# Side-chain changes in a minibinder against a RinA-family regulator

The target was a phage transcriptional regulator of the RinA family, from Eubacteriales.

Target sequence: MQAEEIMEKKIASAMEVCKKYNRIKADGKKAEAVWKYNLDMAADAKYPKETEMYEEYADKALAGFKASIKWLKIVDRAMRMVLPYEAEQVLIQHFVEGKPLKSIRGGRNQYMSRTTATKYKKIGIQKLADNISSVEADLKKLEETLENSL

Starting binder sequence: MSRRERLAEKLAKYARRAARVVTEAREVLAEIEANGGNPTDDQADDLMALLKQIKYIAERMRRVLRKLRRV

No binding was measured; all structures and outcomes described here were predicted.

## Lys10Arg/Gln53Tyr

Lys10Arg/Gln53Tyr yielded a binder predicted to grip the target about as firmly as the starting design, which was retained. In the binder's first helix, Arg10 preserved lysine's contact with target Ala43 and salt bridge to Asp44. In the second, Tyr53 lay against target Trp35 and Leu62, as glutamine had, and also reached Leu39 without evident benefit.

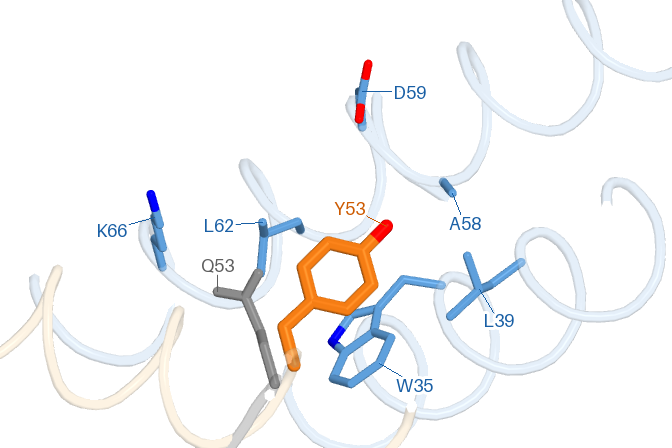
Gln53Tyr, with the old side chain gray, the new one orange, and target residues including Trp35, Leu39 and Leu62 blue. These views use one predicted model apiece and draw its polar contacts as dashes; the discussion ignores those that don't recur across predictions.

## Tyr14His/Arg16Gln

Predicted affinity fell sharply with Tyr14His/Arg16Gln. Tyr14, in the first helix, had rested on target Leu39 and Ala43 and hydrogen-bonded to Asp40; the smaller histidine kept only Ala43. Binder Arg20 also lost its salt bridge to target Asp59. Neither residue at position 16 engaged the target steadily, making Tyr14His the likelier cause.

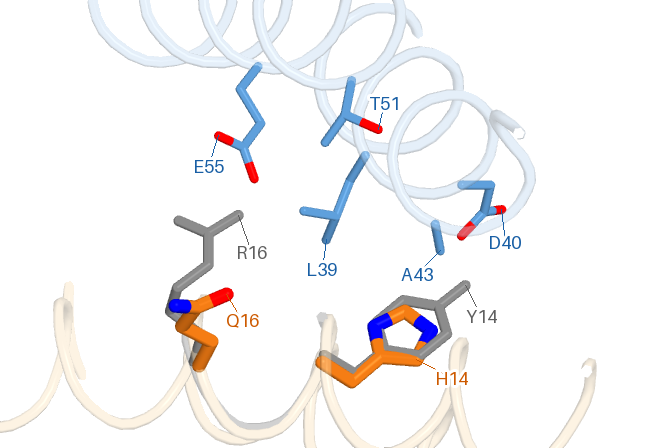
Tyr14His/Arg16Gln beside target Leu39, Asp40, Ala43 and Glu55.

## Arg20Ile/Glu24Lys

Arg20Ile/Glu24Lys rendered the binder more potent in predicted binding, and this mutant became the best design so far. These first-helix changes removed the salt bridge from Arg20 to target Asp59 and a glancing contact from Glu24 to target Lys66. Neither new residue made a steady contact, so the contacts did not explain the gain.

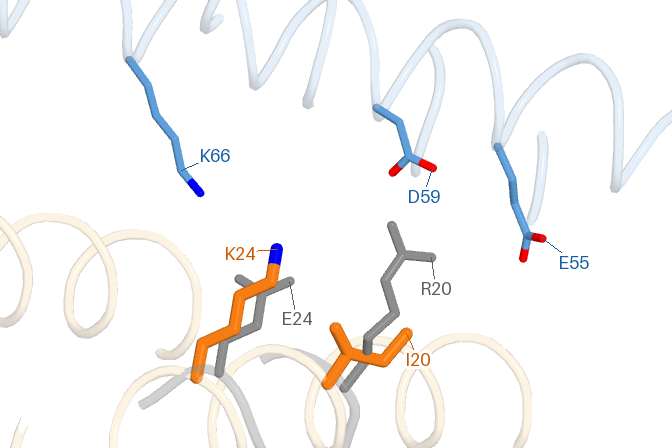
Arg20Ile/Glu24Lys with target Glu55, Asp59 and Lys66.

## Lys13Met/Asp41Pro

Lys13Met/Asp41Pro was strongly unfavorable for modelled binding. Lys13, in the first helix, had hydrogen-bonded to target Thr51 and the backbone of Ala42 and Ala45. Methionine, whose side chain cannot donate such bonds, merely leaned on target Leu39, Ala42 and Ala43. Pro41 grazed target Lys73 as aspartate had, which pointed to the lost hydrogen bonds, although proline may also have contributed.

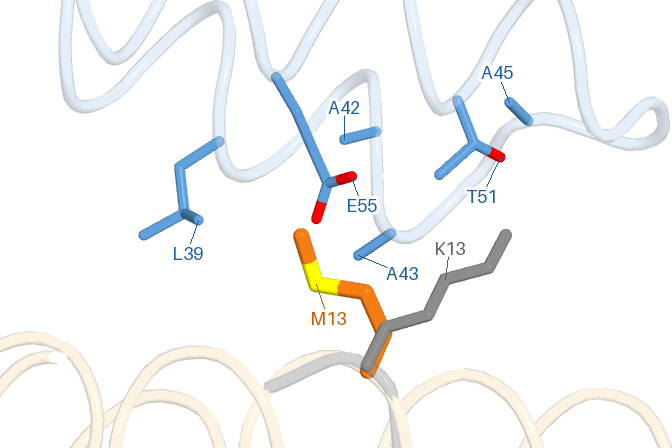
Lys13Met among target Leu39, Ala42, Ala43, Ala45 and Thr51.

## Arg17Leu/Tyr56Phe/Arg60Tyr

Binding after Arg17Leu/Tyr56Phe/Arg60Tyr was predicted to be greatly reduced. Binder Arg17 had formed a salt bridge with target Asp59, while Tyr56 and Arg60, in the second helix, had held target Asp40 by a hydrogen bond and a salt bridge. The mutant could not be placed reliably; removing these polar groups together was a plausible cause.

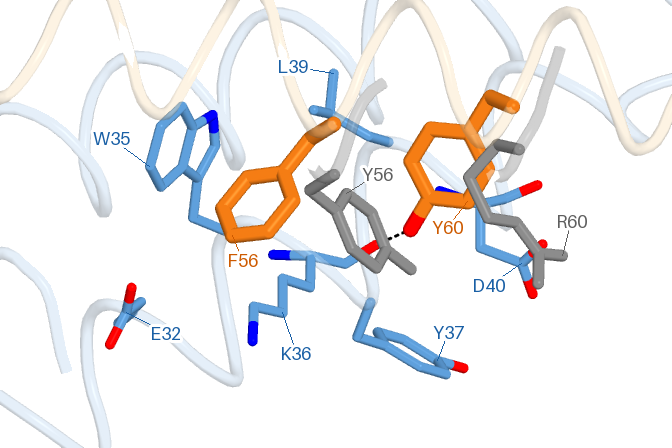
Tyr56Phe/Arg60Tyr near target Trp35, Lys36, Leu39 and Asp40.

## Asp41Ser/Arg60Leu

Asp41Ser/Arg60Leu gave a binder expected to hold the target far less firmly than the best design so far. Binder Asp41 had only brushed target Lys73, whereas Arg60 had paired with target Asp40. No dependable binding mode emerged, but leucine may have been a poor neighbor for that carboxylate, offering neither charge nor hydrogen bonding.

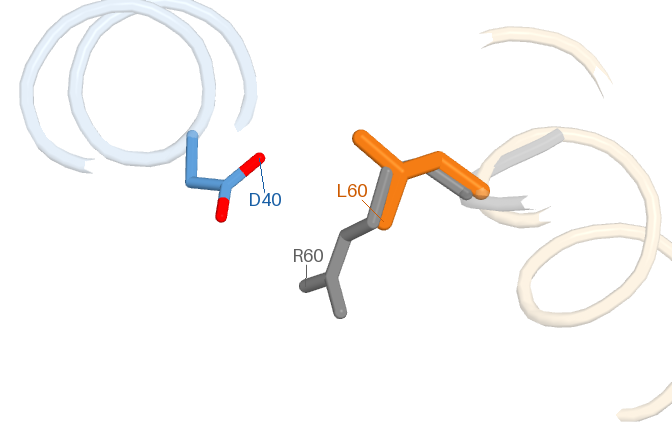
Arg60Leu beside target Asp40, with the mutant laid onto the earlier design's pose.

## Lys52Arg/Gln53Arg

Computed affinity stayed about level with Lys52Arg/Gln53Arg, and the pair was not kept. Arg52 formed a salt bridge with target Glu32, which lysine had scarcely reached. Arg53 retained glutamine's contacts with target Trp35 and Leu62 but brought its positive charge near Lys66. Attraction and repulsion may have cancelled.

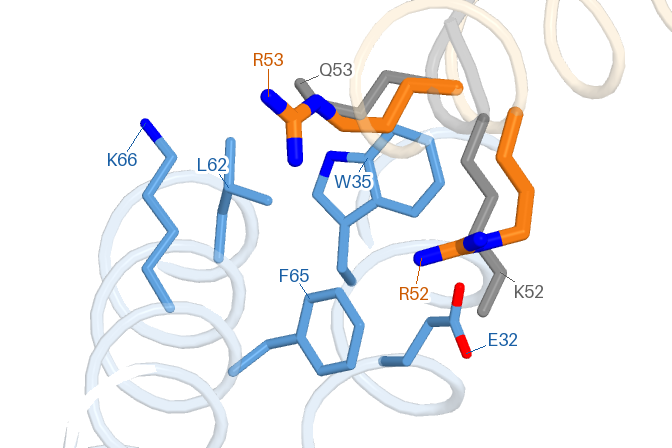
Lys52Arg/Gln53Arg with target Glu32, Trp35, Leu62 and Lys66.

## Lys10His/Tyr14Leu/Asp42Glu

Lys10His/Tyr14Leu/Asp42Glu made the design a much weaker binder in the prediction. Its placement was uncertain, leaving only the old contacts as a guide. Histidine, largely uncharged, would poorly replace Lys10 opposite target Asp44, and leucine could not reproduce the hydrogen bond from Tyr14 to target Asp40. Binder Asp42 had lacked a steady partner.

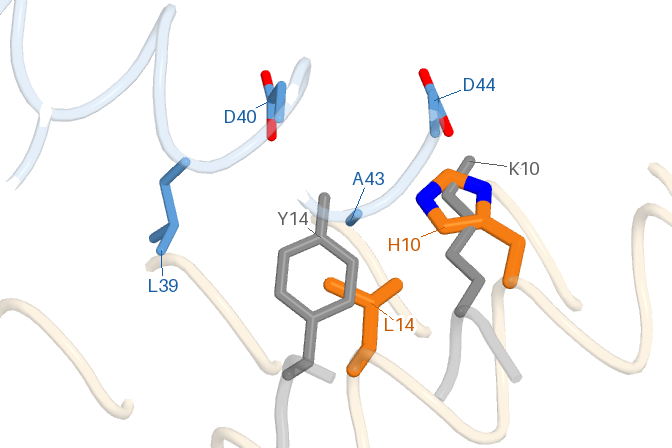
Lys10His/Tyr14Leu near target Leu39, Asp40, Ala43 and Asp44.

## Asp41His/Lys52Ile/Arg60Gln

Asp41His/Lys52Ile/Arg60Gln was favorable for predicted binding, and all three second-helix changes were carried forward. His41 exchanged a marginal contact with target Lys73 for packing and a hydrogen bond with Arg77. Ile52 settled against target Phe65, which lysine had only skimmed, giving the ring a nonpolar partner. Gln60 gave up the salt bridge to target Asp40, showing it to be dispensable here. Other gains included a salt bridge from binder Asp42 to target Lys70, and no single change could be credited.

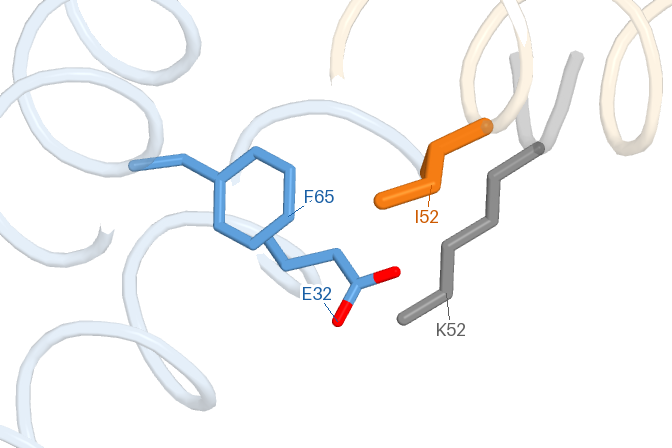
Lys52Ile with target Glu32 and Phe65.

## Lys13Val/Asp45Lys

After Lys13Val/Asp45Lys, modelled binding was much reduced. The short, nonpolar valine touched target Ala42 and Ala43 but made none of lysine's hydrogen bonds, echoing Lys13Met. In the second helix, Lys45 still lay against target Lys73, although reversing the charge beside a basic residue may have added a penalty.

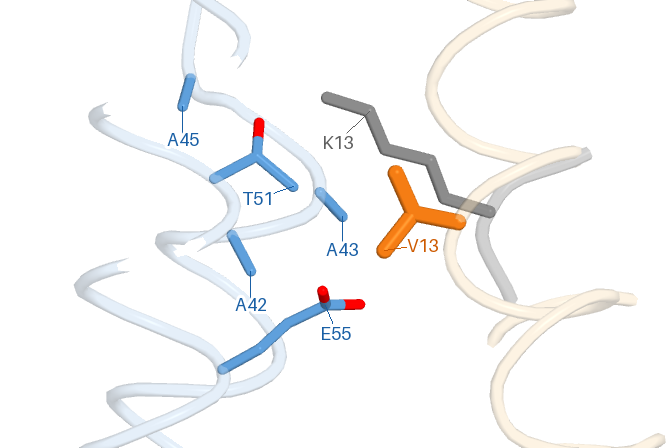
Lys13Val among target Ala42, Ala43, Ala45 and Thr51.

## Tyr14Ile/Arg16Glu

Tyr14Ile/Arg16Glu produced a binder predicted to grip less firmly than the best design so far. Ile14 kept contact with target Ala43 but lost Leu39 and the hydrogen bond to Asp40, while Glu16 lost arginine's faint contact with target Glu55. Binder Arg17 and Ile57 also parted from target Leu39. New hydrogen bonds from Gln60 to target Asp40 and the Leu39 backbone apparently did not compensate.

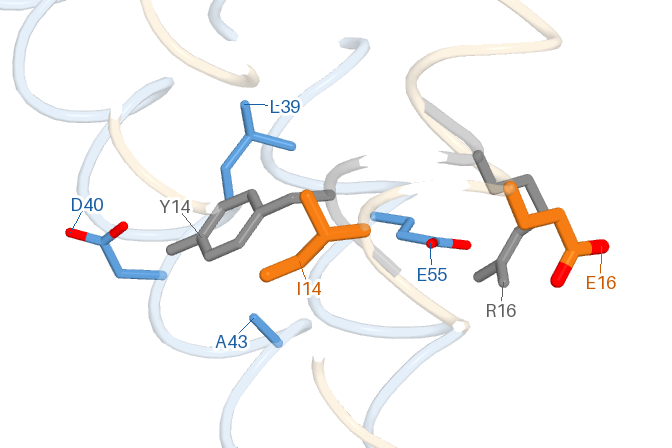
Tyr14Ile/Arg16Glu beside target Leu39, Asp40, Ala43 and Glu55.

## Met48Glu/Ala49Ile

Predicted affinity rose with Met48Glu/Ala49Ile, which became the best design so far. In the second helix, Ala49 had touched target Lys66; the larger isoleucine also reached Ile69. Position 48 made no steady contact before or after, and binder Asp42 lost its salt bridge to target Lys70. Added hydrophobic packing was the likeliest explanation, though the changes were not tested separately.

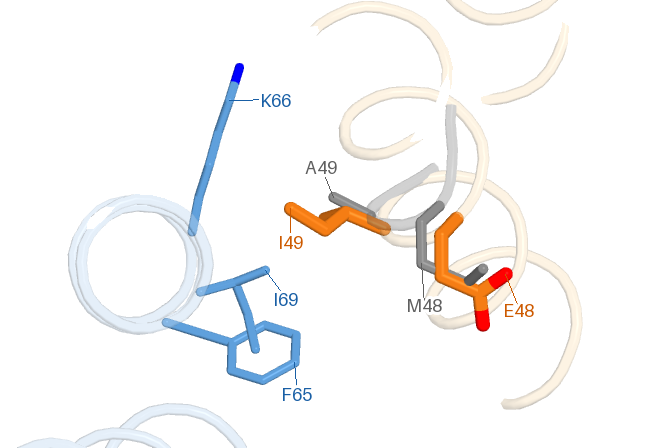
Met48Glu/Ala49Ile with target Phe65, Lys66 and Ile69.

## Lys13His/Tyr56Met

Lys13His/Tyr56Met left the binder far less potent in computed binding. His13 hydrogen-bonded to target Glu55 instead of lysine's partners. Met56 retained tyrosine's packing against target Trp35, Lys36 and Leu39 but lost Asp40. The binder shifted, also breaking the links from Lys10 to target Asp44 and from Tyr14 to target Asp40, which suggested that these polar contacts supported one another.

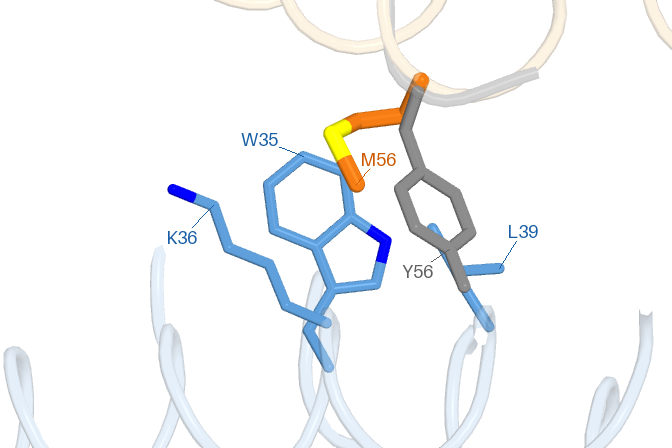
Tyr56Met against target Trp35, Lys36 and Leu39, with the old binder laid onto the new pose.

## Ile49Pro/Ile52Arg

The predicted effect of Ile49Pro/Ile52Arg on binding was unfavorable. Pro49 only grazed target Phe65, Lys66 and Ile69, giving up isoleucine's closer fit, and proline within a helix tends to distort it. Arg52 kept contact with target Phe65 and added a salt bridge to Glu32, so position 49 was the more probable source of the loss.

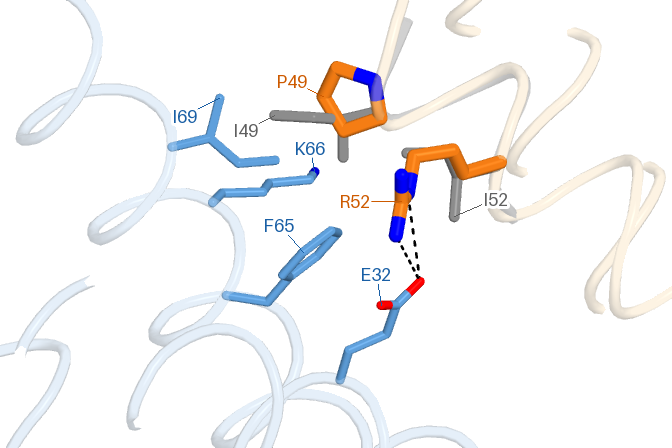
Ile49Pro/Ile52Arg near target Glu32, Phe65, Lys66 and Ile69.

## Tyr14Asp/Tyr56Arg

Tyr14Asp/Tyr56Arg yielded a far looser predicted grip than that of the best design so far. Both tyrosines had touched target Leu39 and hydrogen-bonded to Asp40, and without them the binder sat differently. Asp14 found no steady partner, perhaps repelled by target Asp40, while Arg56 paired with target Glu32 but approached the like charge of Lys36.

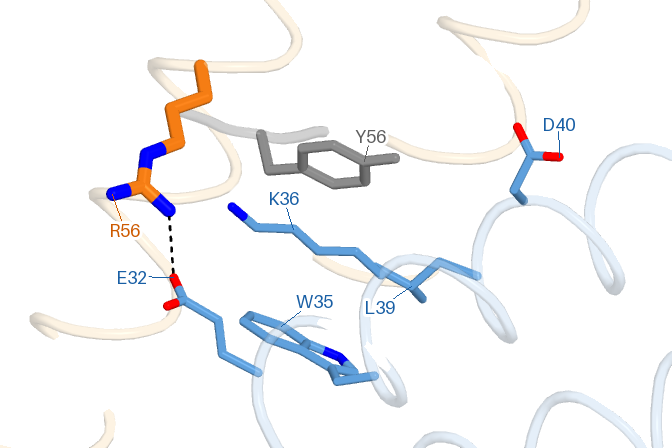
Tyr56Arg among target Glu32, Trp35, Lys36, Leu39 and Asp40.

## Lys10Glu/Tyr14Phe

Modelled affinity dropped steeply with Lys10Glu/Tyr14Phe. No trustworthy arrangement of the complex was obtained. In the earlier one, Glu10 would face target Asp44 with repulsion in place of a salt bridge, and Phe14 would lack the hydroxyl that had bonded to target Asp40. Either could have contributed.

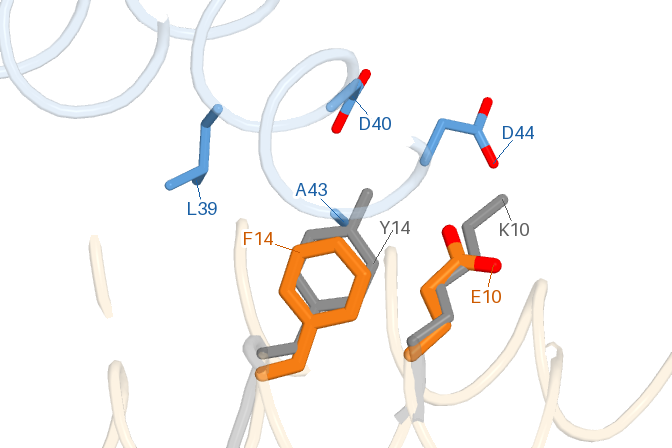
Lys10Glu/Tyr14Phe laid onto the earlier design's pose, beside target Leu39, Asp40, Ala43 and Asp44.

## Lys10Thr/Ile49Lys/Gln60Asn

Lys10Thr/Ile49Lys/Gln60Asn rendered predicted binding far weaker. The binder's position was unresolved, but Thr10 could not retain the salt bridge to target Asp44, and Lys49 would put a positive charge where isoleucine had met target Lys66 and Ile69. Asn60 shortened a side chain that had hardly reached target Asp40.

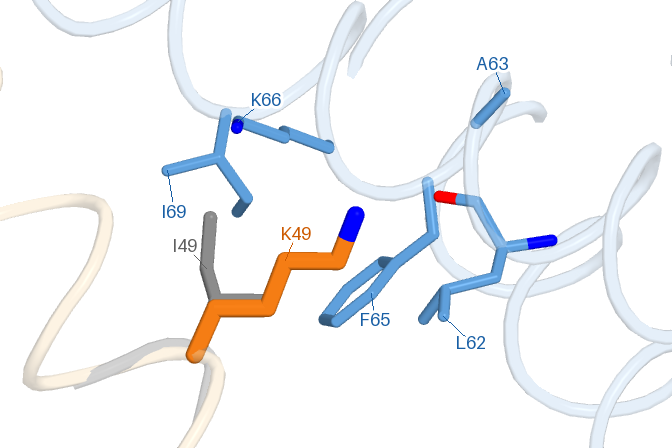
Ile49Lys laid onto the earlier design's pose, near target Phe65, Lys66 and Ile69.

## The final design and the target's preferences

The best design overall carried Arg20Ile/Glu24Lys/Asp41His/Met48Glu/Ala49Ile/Lys52Ile/Arg60Gln. It was predicted to bind far better than the starting design, with a confidently modelled interface.

Final binder sequence: MSRRERLAEKLAKYARRAAIVVTKAREVLAEIEANGGNPTHDQADDLEILLIQIKYIAEQMRRVLRKLRRV

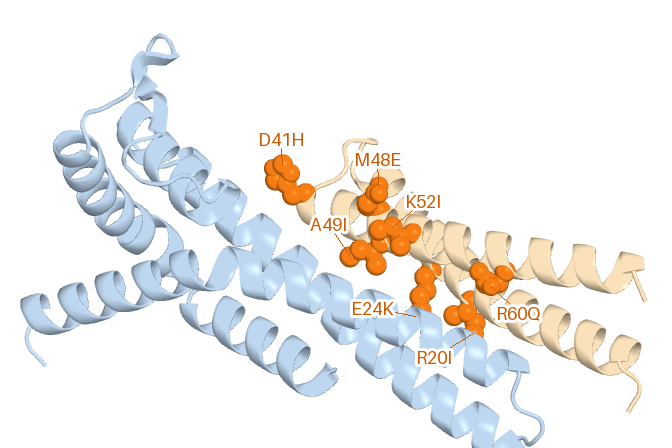
The final complex, with the target pale blue, the binder pale orange and side chains that differ from the start as orange spheres.

In the binder's first helix, the predictions favored a positive side chain at position 10 for target Asp44, and Lys13 as a hydrogen-bond donor to target Thr51 and the backbone of Ala42, Ala43 and Ala45. Arg17 supplied a salt bridge to target Asp59. Tyrosine was preferred at binder positions 14 and 56, where it combined packing against target Leu39 with a hydrogen bond to Asp40.

Along the second helix, the predictions favored nonpolar isoleucines at positions 49 and 52, facing target Phe65, Lys66 and Ile69, together with histidine at position 41 near target Arg77. Position 53 accepted glutamine, tyrosine or arginine against target Trp35 and Leu62, and position 60 accepted the long polar side chains of arginine or glutamine.

They disfavored mutants that replaced Lys13 or either of these tyrosines, removed the positive charge at position 10, or put proline or lysine at position 49. Because every mutant combined changes, these preferences for individual positions remained inferences.